The starting design is an antibody Fv modelled against a polyketide cyclase from Simkania, where it sits across several strands, their adjoining loops and part of a helix. Every structure and binding outcome here comes from computation, and nothing has been measured.

The target sequence: MSIFKWNSEFVVEVEMPLQRVWEYCLDFNNWAKGDKRIEYFSCDTKLDLGAQVKGKIKGRPTFVTILVTNFREYERLDTLTKAPFFKQETTFIIEEMSSEKTKLKQKVHVSSPFTLFMKGFYEKHVTTHKDLFLKGLNS

The starting heavy and light chains, each numbered sequentially: VH: EVKLVESGGGLVKPGGSLKLSCAASGFTVQKTEMSWVRQTADKRLEWVASITSRGITYYSGSVKGRFTISRDIARNILYLQMSSLRSEDTAMYYCARFIMMQAALTYWGQGTLVTVSA VL: DVVVTQTPLSLPVSLGDQASISCRSSQSLLDNYGENLLEWYLQKPGQSPKLLIYKASNRYSGVPDRFSGSGSGTDFTLKISRVEAEDLGVYYCFQSLQYPYTFGGGTKLEIK

Modelled complex:
């Protein structure tokens, strides 16, 4: 049995103070800009290790749950989204380069035990979300 | 540009105290993990202490209870308060910034020499 | 505590030679995310240590591609494909998986 696996990474430098980049990454609504399937993200607790972020699915009484699996304030945020036959891990790492410049790295890892061929869909989907995420950051 | 400049080293007698400073520029010490590393005359390197962005401190077993890592956030300075100094503490002391992207001590200062001698 | 052990302690070479340095860890350096948290530093005479390789195999910015790192788990290797005069100095491996962070004992790369 083959497992579908897909990885993506980008690194950018933005002309923005570290704290603004960090706060942008912590707002999960920025992750899914233009995603028509999600109405909003919310978290009932302070965003920290072990926090559960809930994404309201449009037109359904259901939520997707994102677990914070690593949290280093001002430095790193790791998350896990786990669903039947699907797992996505996302990592954001930031580094202060100067008072007005921040380096941001994102890694995405997706795995599924099997299913129909989905590589092209994930590549397009993640590329679209990356572009919208970065556009929102630079606005 | 990231810069780290250590100071406060010198000659001190066993049992004495000394406070090292590390002046940082190009980044905010409060928003990153910072470390002290020392190098003895035989060129061995030893990690000494770290302080995280949240202020949680960690120490090597060789200095725990005698050394205190701290910082002055307003001045952007990292400190190492050394007490009960021993001859084994004689070393070049480096300030270093830990970067999560490399999981490494990526930026180092030039060091300040501490000599503990009777 | 994690102990990392370097061999050799001294490595005499001729310029243009290939050089290889080994680092062994007392326990696996693989983290929960599949990364090997083993780094390599070079310290030239009169200078501070400088990062060469991070996470076992990634060259840091500005490091020439004649440097390569490899290995996983407990066994790691740094290779220099063609040694140049600017490569001389002391090489250290370093583990960042857990506190206390630890360095190898160093390998002095020097001319025969």
């Amino acid at each position: 049995m083959s497992i579908f696996k897909w990885n993506s990474e980008f690194v950018v430098e933005v002309e923005m103070p570290l704290q603004r980049v960090w706060e942008y990454c912590l707002d999960f609504n920025n992750w899914a800009k233009g995603d028509k399937r999600i109405e909003y993200f919310s978290c009932d607790t302070k965003l920290d290790l072990g926090a559960q972020v809930k994404g309201k699915i449009k037109g359904r009484p259901t939520f997707v749950t994102i677990l914070v699996t690593n949290f280093r304030e001002y430095e790193r945020l790791d998350t896990l989204t786990k669903a039947p036959f699907f797992k996505q891990e996302t990592t954001f790492i930031i580094e202060e380069m100067s008072s007005e410049k921040t380096k941001l790295k994102q890694k995405v890892h997706v795995s599924s035990p099997f299913t129909l061929f989905m590589k092209g869909f994930y590549e397009k989907h993640v590329t679209t979300h990356k572009d919208l995420f970065l556009k929102g950051l630079n606005s | 540009e990231v810069k780290l400049v250590e100071s406060g080293g010198g000659l001190v007698k066993p049992g004495g105290s000394l406070k090292l400073s590390c002046a940082a520029s190009g980044f905010t010490v409060q928003k990153t993990e910072m470390s002290w590393v020392r190098q003895t005359a035989d060129k061995r390197l030893e990690w000494v202490a770290s302080i995280t962005s949240r202020g949680i401190t960690y120490y090597s077993g060789s200095v725990k209870g005698r050394f205190t890592i701290s910082r002055d956030i307003a001045r952007n300075i990292l400190y190492l308060q050394m007490s009960s100094l021993r001859s084994e503490d004689t070393a070049m002391y480096y300030c270093a910034r830990f970067i999560m992207m490399q999981a490494a001590l990526t930026y180092w200062g030039q060091g300040t020499l501490v000599t503990v001698s009777a | 505590d994690v102990v990392v052990t370097q061999t050799p302690l001294s490595l005499p070479v001729s310029l243009g030679d290939q050089a290889s340095i080994s680092c062994r860890s007392s326990q696996s350096l693989l983290d929960n995310y599949g990364e090997n948290l083993l780094e390599w530093y070079l310290q030239k005479p009169g200078q501070s240590p400088k990062l060469l390789i991070y996470k076992a195999s990634n060259r840091y910015s500005g490091v020439p591609d004649r440097f390569s790192g490899s290995g996983s788990g407990t066994d790691f290797t740094l290779k220099i494909s063609r040694v140049e005069a600017e490569d001389l100095g002391v090489y250290y491996c370093f583990q960042s998986l857990q506190y206390p962070y630890t360095f190898g004992g160093g390998t002095k790369l020097e001319i025969k």

Heavy-chain CDR-H1 lies against the target's Leu18, Gln19, Tyr74 and Glu96, and forms a salt bridge with Arg72. CDR-H2 meets target Asp48, Phe71 and Glu73. CDR-H3 lays one methionine over target Arg72, Glu75 and Arg76, and another across Ile93 to Glu95 and Lys103 to Lys105. Light-chain CDR-L1 reaches target Thr69, Asp78 and Lys107. This design is the first running best.

Is there any binding penalty from heavy-chain S53Y and R54S? Yes, a large predicted one, and the variant has no reliable placement on the target. In the starting design, heavy-chain Ser53 hydrogen-bonds to the backbone of target Glu73, while Arg54 forms salt bridges with target Asp48 and Glu73. Serine cannot replace that charge, and tyrosine may crowd the close backbone contact.

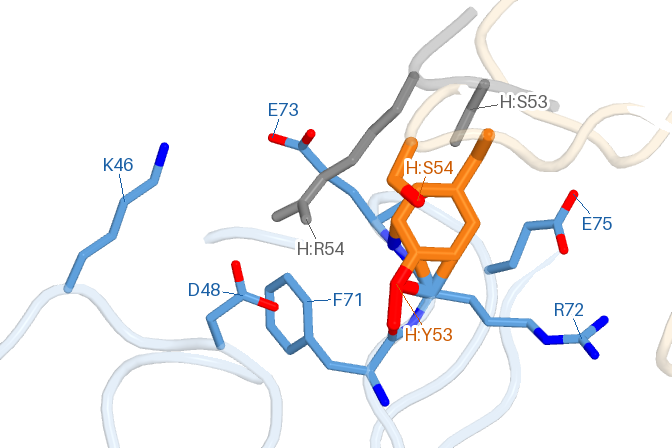
Heavy-chain S53Y and R54S near target Asp48, Phe71 and Glu73, with old side chains gray, new ones orange and target residues blue. Each close-up shows one of several predicted models, with close polar atoms joined by dashes; the text follows the consensus of the predictions, so the two can differ.

Is the variant with heavy-chain G26P and Y107R plus light-chain Y33A predicted to be the better binder? No, it is predicted to be far worse, and its position is uncertain. The swaps remove heavy-chain Tyr107's hydrogen bond to target Glu95 and light-chain Tyr33's bonds to target Thr69 and Asp78. Proline may also strain CDR-H1, so the blame cannot be assigned.

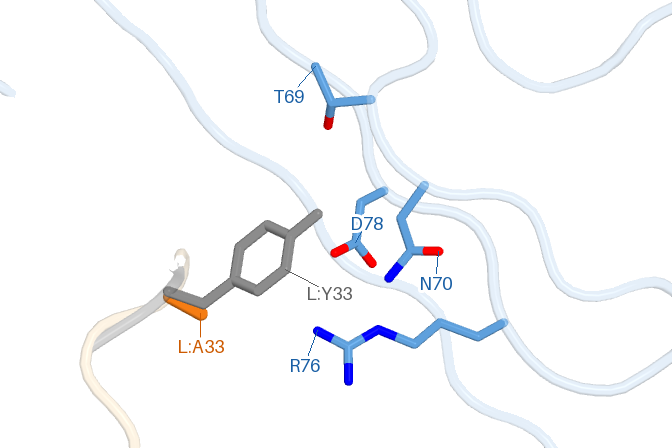
Light-chain Y33A, laid onto the earlier pose, near target Thr69 and Asp78.

Would you expect heavy-chain K31Y and M100R to loosen the hold on the target? They are predicted to loosen it greatly, leaving no trustworthy complex. Heavy-chain Lys31 normally rests against target Leu18 and Tyr74 and hydrogen-bonds to Gln19. Met100 lies between target Arg72, Glu75 and Arg76, where another arginine could meet repulsion, though the swaps are not separated here.

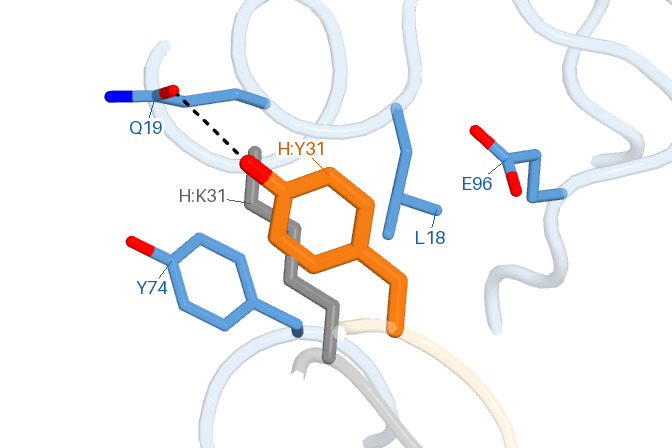
Heavy-chain K31Y near target Leu18, Gln19 and Tyr74.

How do heavy-chain F27A and R54H with light-chain Y33V alter the interaction? It is greatly diminished in the prediction, and no dependable binding mode emerges. The variant gives up the aromatic rings that lie against target Glu96 and Asp78. Histidine, shorter than arginine and mostly neutral, is also unlikely to keep the salt bridges to target Asp48 and Glu73.

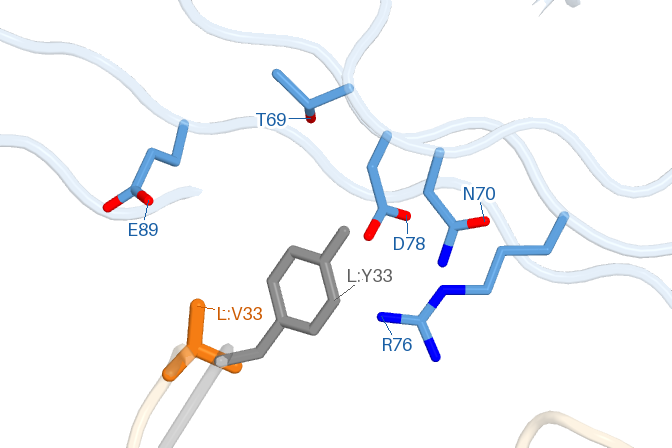
Light-chain Y33V, overlaid on the earlier pose, near target Thr69, Arg76 and Asp78.

Suppose the budget covers only variants that improve binding. Does heavy-chain G26I with K31Y qualify? It does: predicted binding rises greatly, and this becomes the running best. Heavy-chain Ile26 settles against target Ser98, which glycine only grazed. Tyr31 keeps lysine's contacts with target Leu18, Tyr74 and Gln19, and its ring plausibly suits the first two better.

Elsewhere, heavy-chain Met100 gains contact with target Ile93, Met101 loses Lys105, and Tyr107 loses its bond to Glu95. Since K31Y is tolerated here, M100R becomes the likelier cause of that earlier pair's decline.

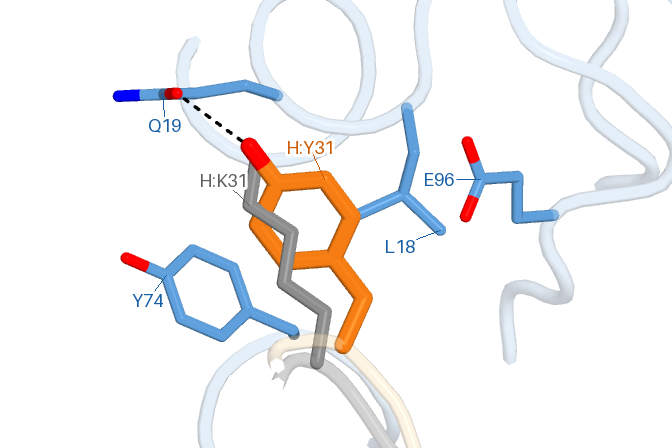
Heavy-chain K31Y beside target Leu18, Gln19, Tyr74 and Glu96.

True or false: with heavy-chain I26H and light-chain Y33D, the design binds less well than the running best. True, according to the prediction. Heavy-chain His26 only brushes target Met97 and Ser98. Light-chain Asp33 gains salt bridges to target Arg76 and Lys107, but replaces tyrosine's hydrogen bond and packing at Asp78 with a meeting of negative charges. The new salt bridges apparently do not cover the combined losses.

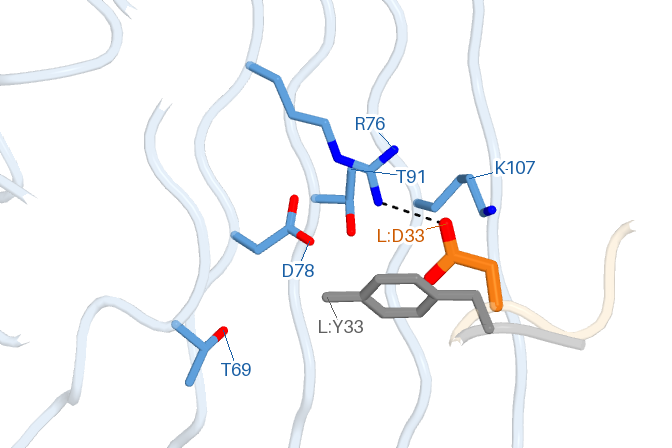
Light-chain Y33D among target Arg76, Asp78 and Lys107.

Do heavy-chain T32N and S53H carry a binding penalty? Yes, a severe one is predicted, and the variant cannot be placed with confidence. Heavy-chain Thr32 has only a glancing contact with target Glu75, so little is directly lost there. As with tyrosine, a ring at heavy-chain position 53 may be too bulky beside the backbone of target Glu73.

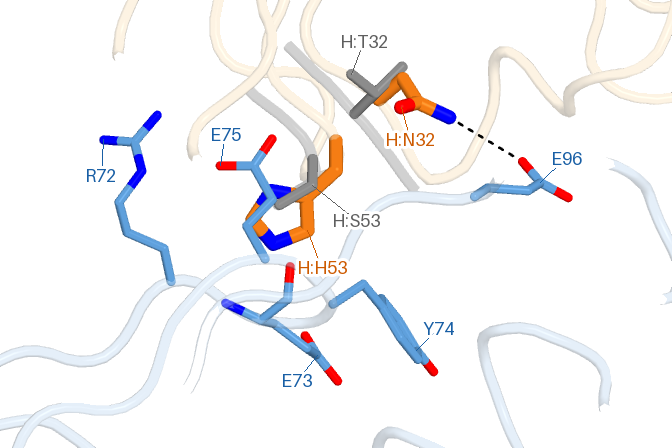
Heavy-chain T32N and S53H near target Glu73, Tyr74 and Glu75.

Is the heavy-chain I26T, E33D and F98H variant predicted to be the better binder? No, it is predicted to be much worse, with an unresolved position. Threonine offers target Ser98 less nonpolar surface, and aspartate may fall short of the salt bridge that heavy-chain Glu33 makes with target Arg72. Heavy-chain Phe98 scarcely meets target Glu75, though it might support its own loop.

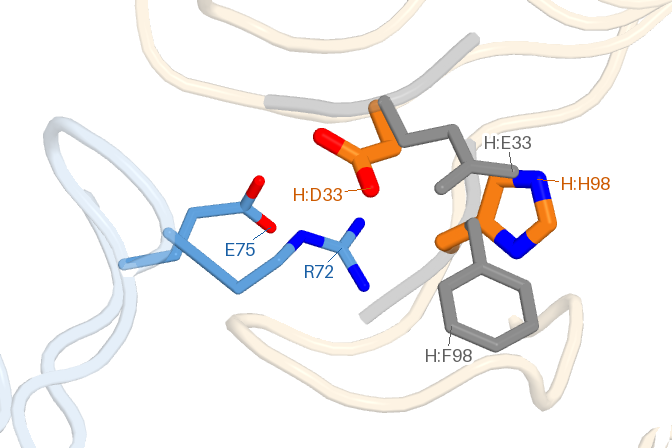
Heavy-chain E33D and F98H, set onto the earlier pose, near target Arg72 and Glu75.

Would you expect heavy-chain T28H and Q102E to loosen the hold? They are predicted to tighten it, and both pass into the new running best. Heavy-chain His28 keeps threonine's backbone and side-chain hydrogen bonds to target Glu96, and adds packing against Glu96 and Ser99. Heavy-chain Phe27 also gains contact with target Glu96, and Met101 recovers Lys105.

Heavy-chain Glu102, replacing a glutamine with no lasting contact, puts a negative charge near target Glu95. The contacts thus point toward histidine as the source of the gain, although it is not tested alone.

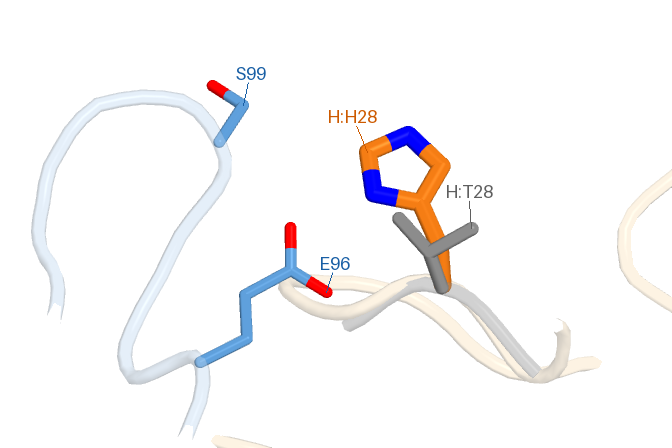
Heavy-chain T28H beside target Glu96 and Ser99.

How do heavy-chain H28Q and S53G with light-chain Y33F change the interaction? It is sharply weakened in the model. Heavy-chain Gln28 keeps the backbone bond and packing at target Glu96, but loses the side-chain bond and the Ser99 contact. Gly53 loses the bond to target Glu73 and only skims Glu75. Light-chain Phe33 rests against target Asp78 much as tyrosine does, so the visible losses lie in the heavy chain.

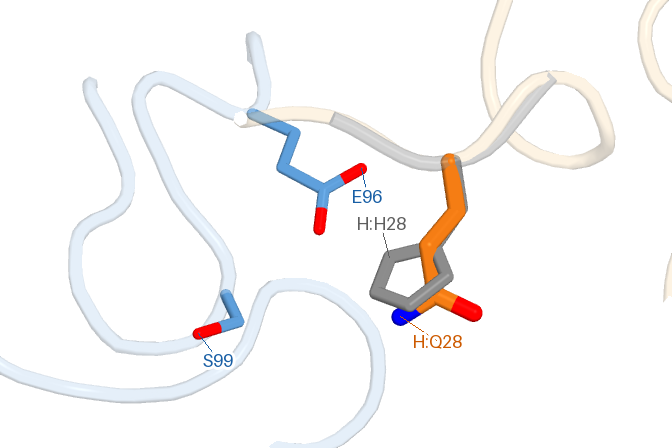
Heavy-chain H28Q near target Glu96 and Ser99.

If only improvements are funded, does heavy-chain S53F with R97H qualify? It does not: predicted binding falls steeply, and no convincing complex forms. In the running best, heavy-chain Ser53 and Arg97 hydrogen-bond to the target backbone at Glu73 and Glu96, respectively. Phenylalanine's side chain cannot make such a bond, and histidine probably lacks arginine's reach.

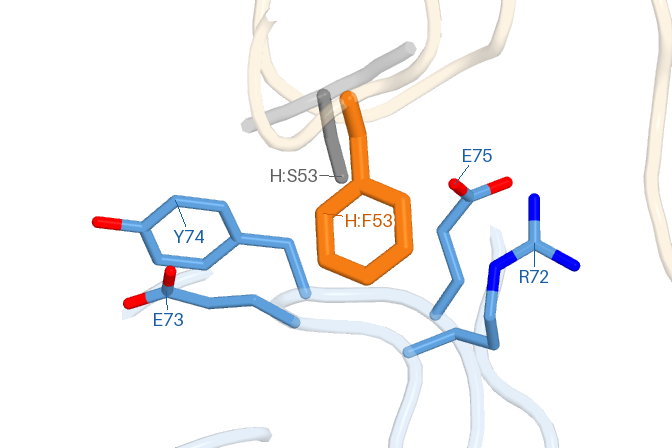
Heavy-chain S53F, superposed on the earlier pose, near target Glu73, Tyr74 and Glu75.

True or false: heavy-chain F27Y, Y31M and M101Y leave the design binding less well than the running best. True, and by a wide predicted margin, with its placement in doubt. Heavy-chain Met101 fits across target Ile93, Ile94 and Lys103 to Lys105, where a rigid ring may not. The variant also removes the hydroxyl that bonds to target Gln19 and adds one to the ring beside Glu96, so the cause remains open.

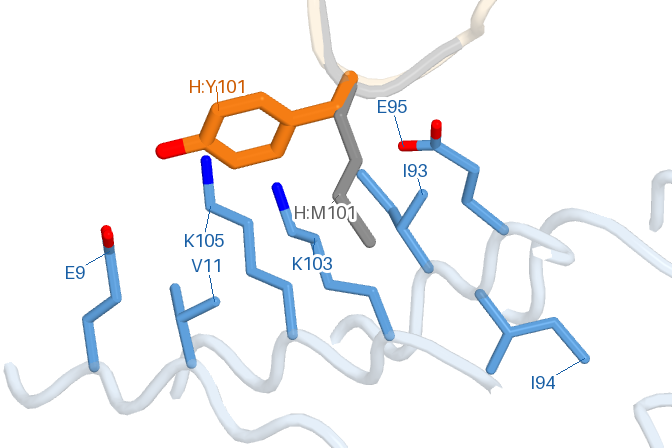
Heavy-chain M101Y, laid onto the earlier pose, near target Ile93, Ile94, Lys103 and Lys105.

Is there a binding penalty from heavy-chain I26R and Y31M? Yes, the model predicts one. Heavy-chain Arg26 trades isoleucine's packing against target Ser98 for faint contacts along Met97 to Ser99. Met31 still covers target Leu18 and Tyr74 but loses the Gln19 hydrogen bond. Because this variant retains a defined position, Y31M alone seems unlikely to explain the previous variant's larger drop.

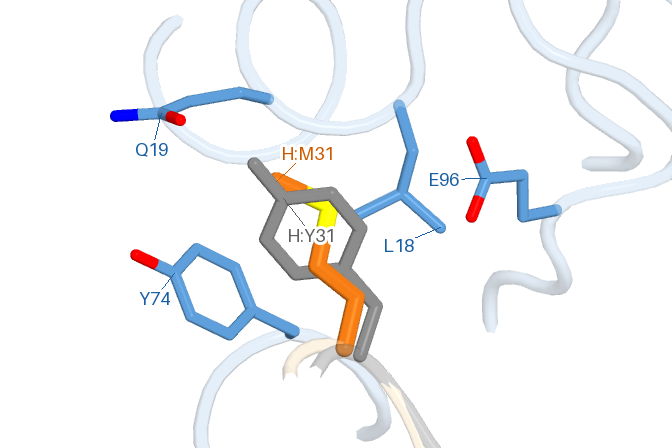
Heavy-chain Y31M near target Leu18, Gln19 and Tyr74.

Is the variant with heavy-chain R97A and M100P plus light-chain E35Q predicted to bind better? No, far worse, and where it would sit is unclear. Alanine forfeits the bond to target Glu96's backbone, and glutamine cannot keep the salt bridge to target Lys107. Proline may both distort CDR-H3 and uncover the target patch of Arg72, Glu75, Arg76 and Ile93.

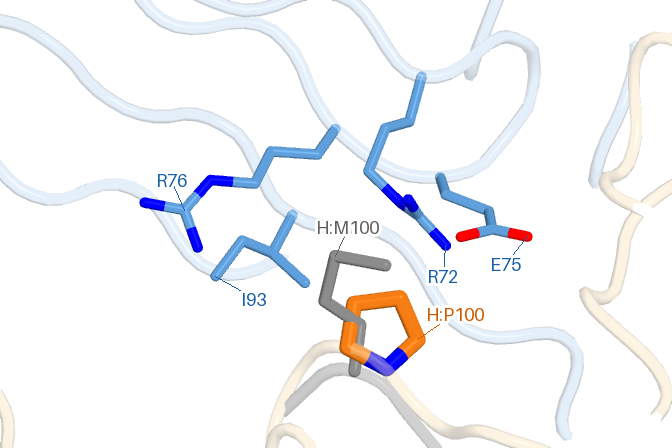
Heavy-chain M100P near target Arg72, Glu75, Arg76 and Ile93.

Would you expect heavy-chain S53T and I99T with light-chain Q98H to loosen the hold? The predicted hold tightens, and these swaps join the running best. Heavy-chain Thr53 preserves the bond to target Glu73's backbone and adds packing against Glu75, plausibly through its extra methyl group. Thr99 lies against target Glu95 as isoleucine did, while light-chain position 98 has no persistent contact before or after.

Heavy-chain Glu33 also gains a backbone hydrogen bond to target Glu75, and Arg54 gains contact with Phe71. No swap can be credited individually.

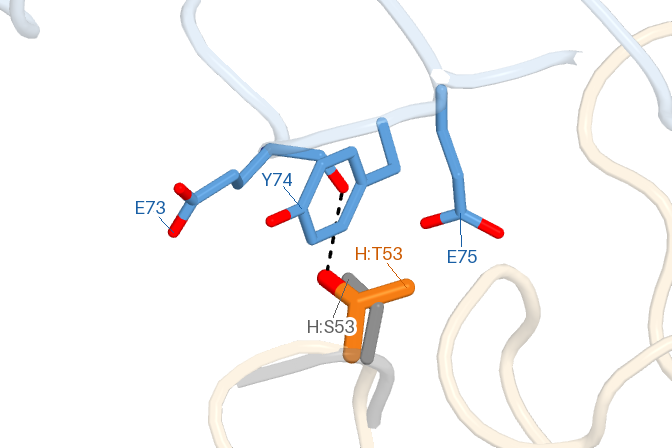
Heavy-chain S53T beside target Glu73, Tyr74 and Glu75.

How do heavy-chain H28K and Y31S alter the interaction? It is predicted to be greatly diminished, with no credible placement. Lysine could in principle pair with target Glu96, but it lacks the ring that lies against Glu96 and Ser99. Serine is probably too short to cover target Leu18 and Tyr74 or reach Gln19.

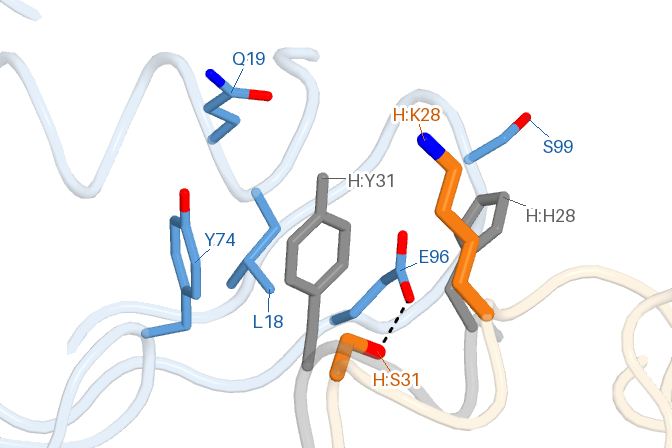
Heavy-chain H28K and Y31S near target Leu18, Gln19, Tyr74, Glu96 and Ser99.

The overall best carries heavy-chain G26I, T28H, K31Y, S53T, I99T and Q102E, plus light-chain Q98H. It is predicted to bind far better than the starting design, with a confidently modelled interface.

Its sequences: VH: EVKLVESGGGLVKPGGSLKLSCAASIFHVQYTEMSWVRQTADKRLEWVASITTRGITYYSGSVKGRFTISRDIARNILYLQMSSLRSEDTAMYYCARFTMMEAALTYWGQGTLVTVSA VL: DVVVTQTPLSLPVSLGDQASISCRSSQSLLDNYGENLLEWYLQKPGQSPKLLIYKASNRYSGVPDRFSGSGSGTDFTLKISRVEAEDLGVYYCFQSLHYPYTFGGGTKLEIK

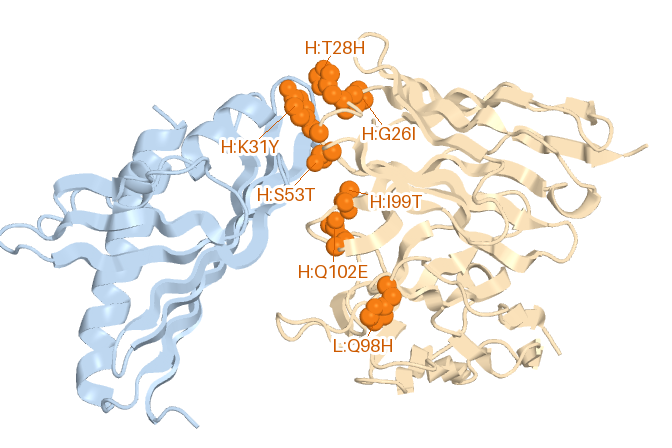
The final complex, with the target pale blue, the binder pale orange and side chains that differ from the start as orange spheres.

On this target, the predictions favor adding packing while preserving hydrogen bonds, though every preference is inferred from combined swaps. In the heavy chain, they favor nonpolar isoleucine at 26 against target Ser98, phenylalanine at 27 and hydrogen-bonding histidine at 28 against Glu96, and tyrosine at 31 for Leu18, Tyr74 and Gln19. Position 53 appears to need a small hydroxyl side chain, with threonine in the best design.

They also favor keeping heavy-chain Glu33 by target Glu75, Arg54 for Asp48 and Glu73, Arg97 for the Glu96 backbone, and flexible methionines at 100 and 101 across the strands. In the light chain, Tyr33 suits target Asn70 and Asp78, and Glu35 pairs with Lys107.

The predictions discourage rings or glycine at heavy-chain 53, arginine or proline at heavy-chain 100, and trimming the aromatic side chains at heavy-chain 31 or light-chain 33. Charge matching alone is a weak guide: the best design tolerates heavy-chain Glu102 near target Glu95, while the variant that adds salt bridges at light-chain 33 is predicted to bind less well.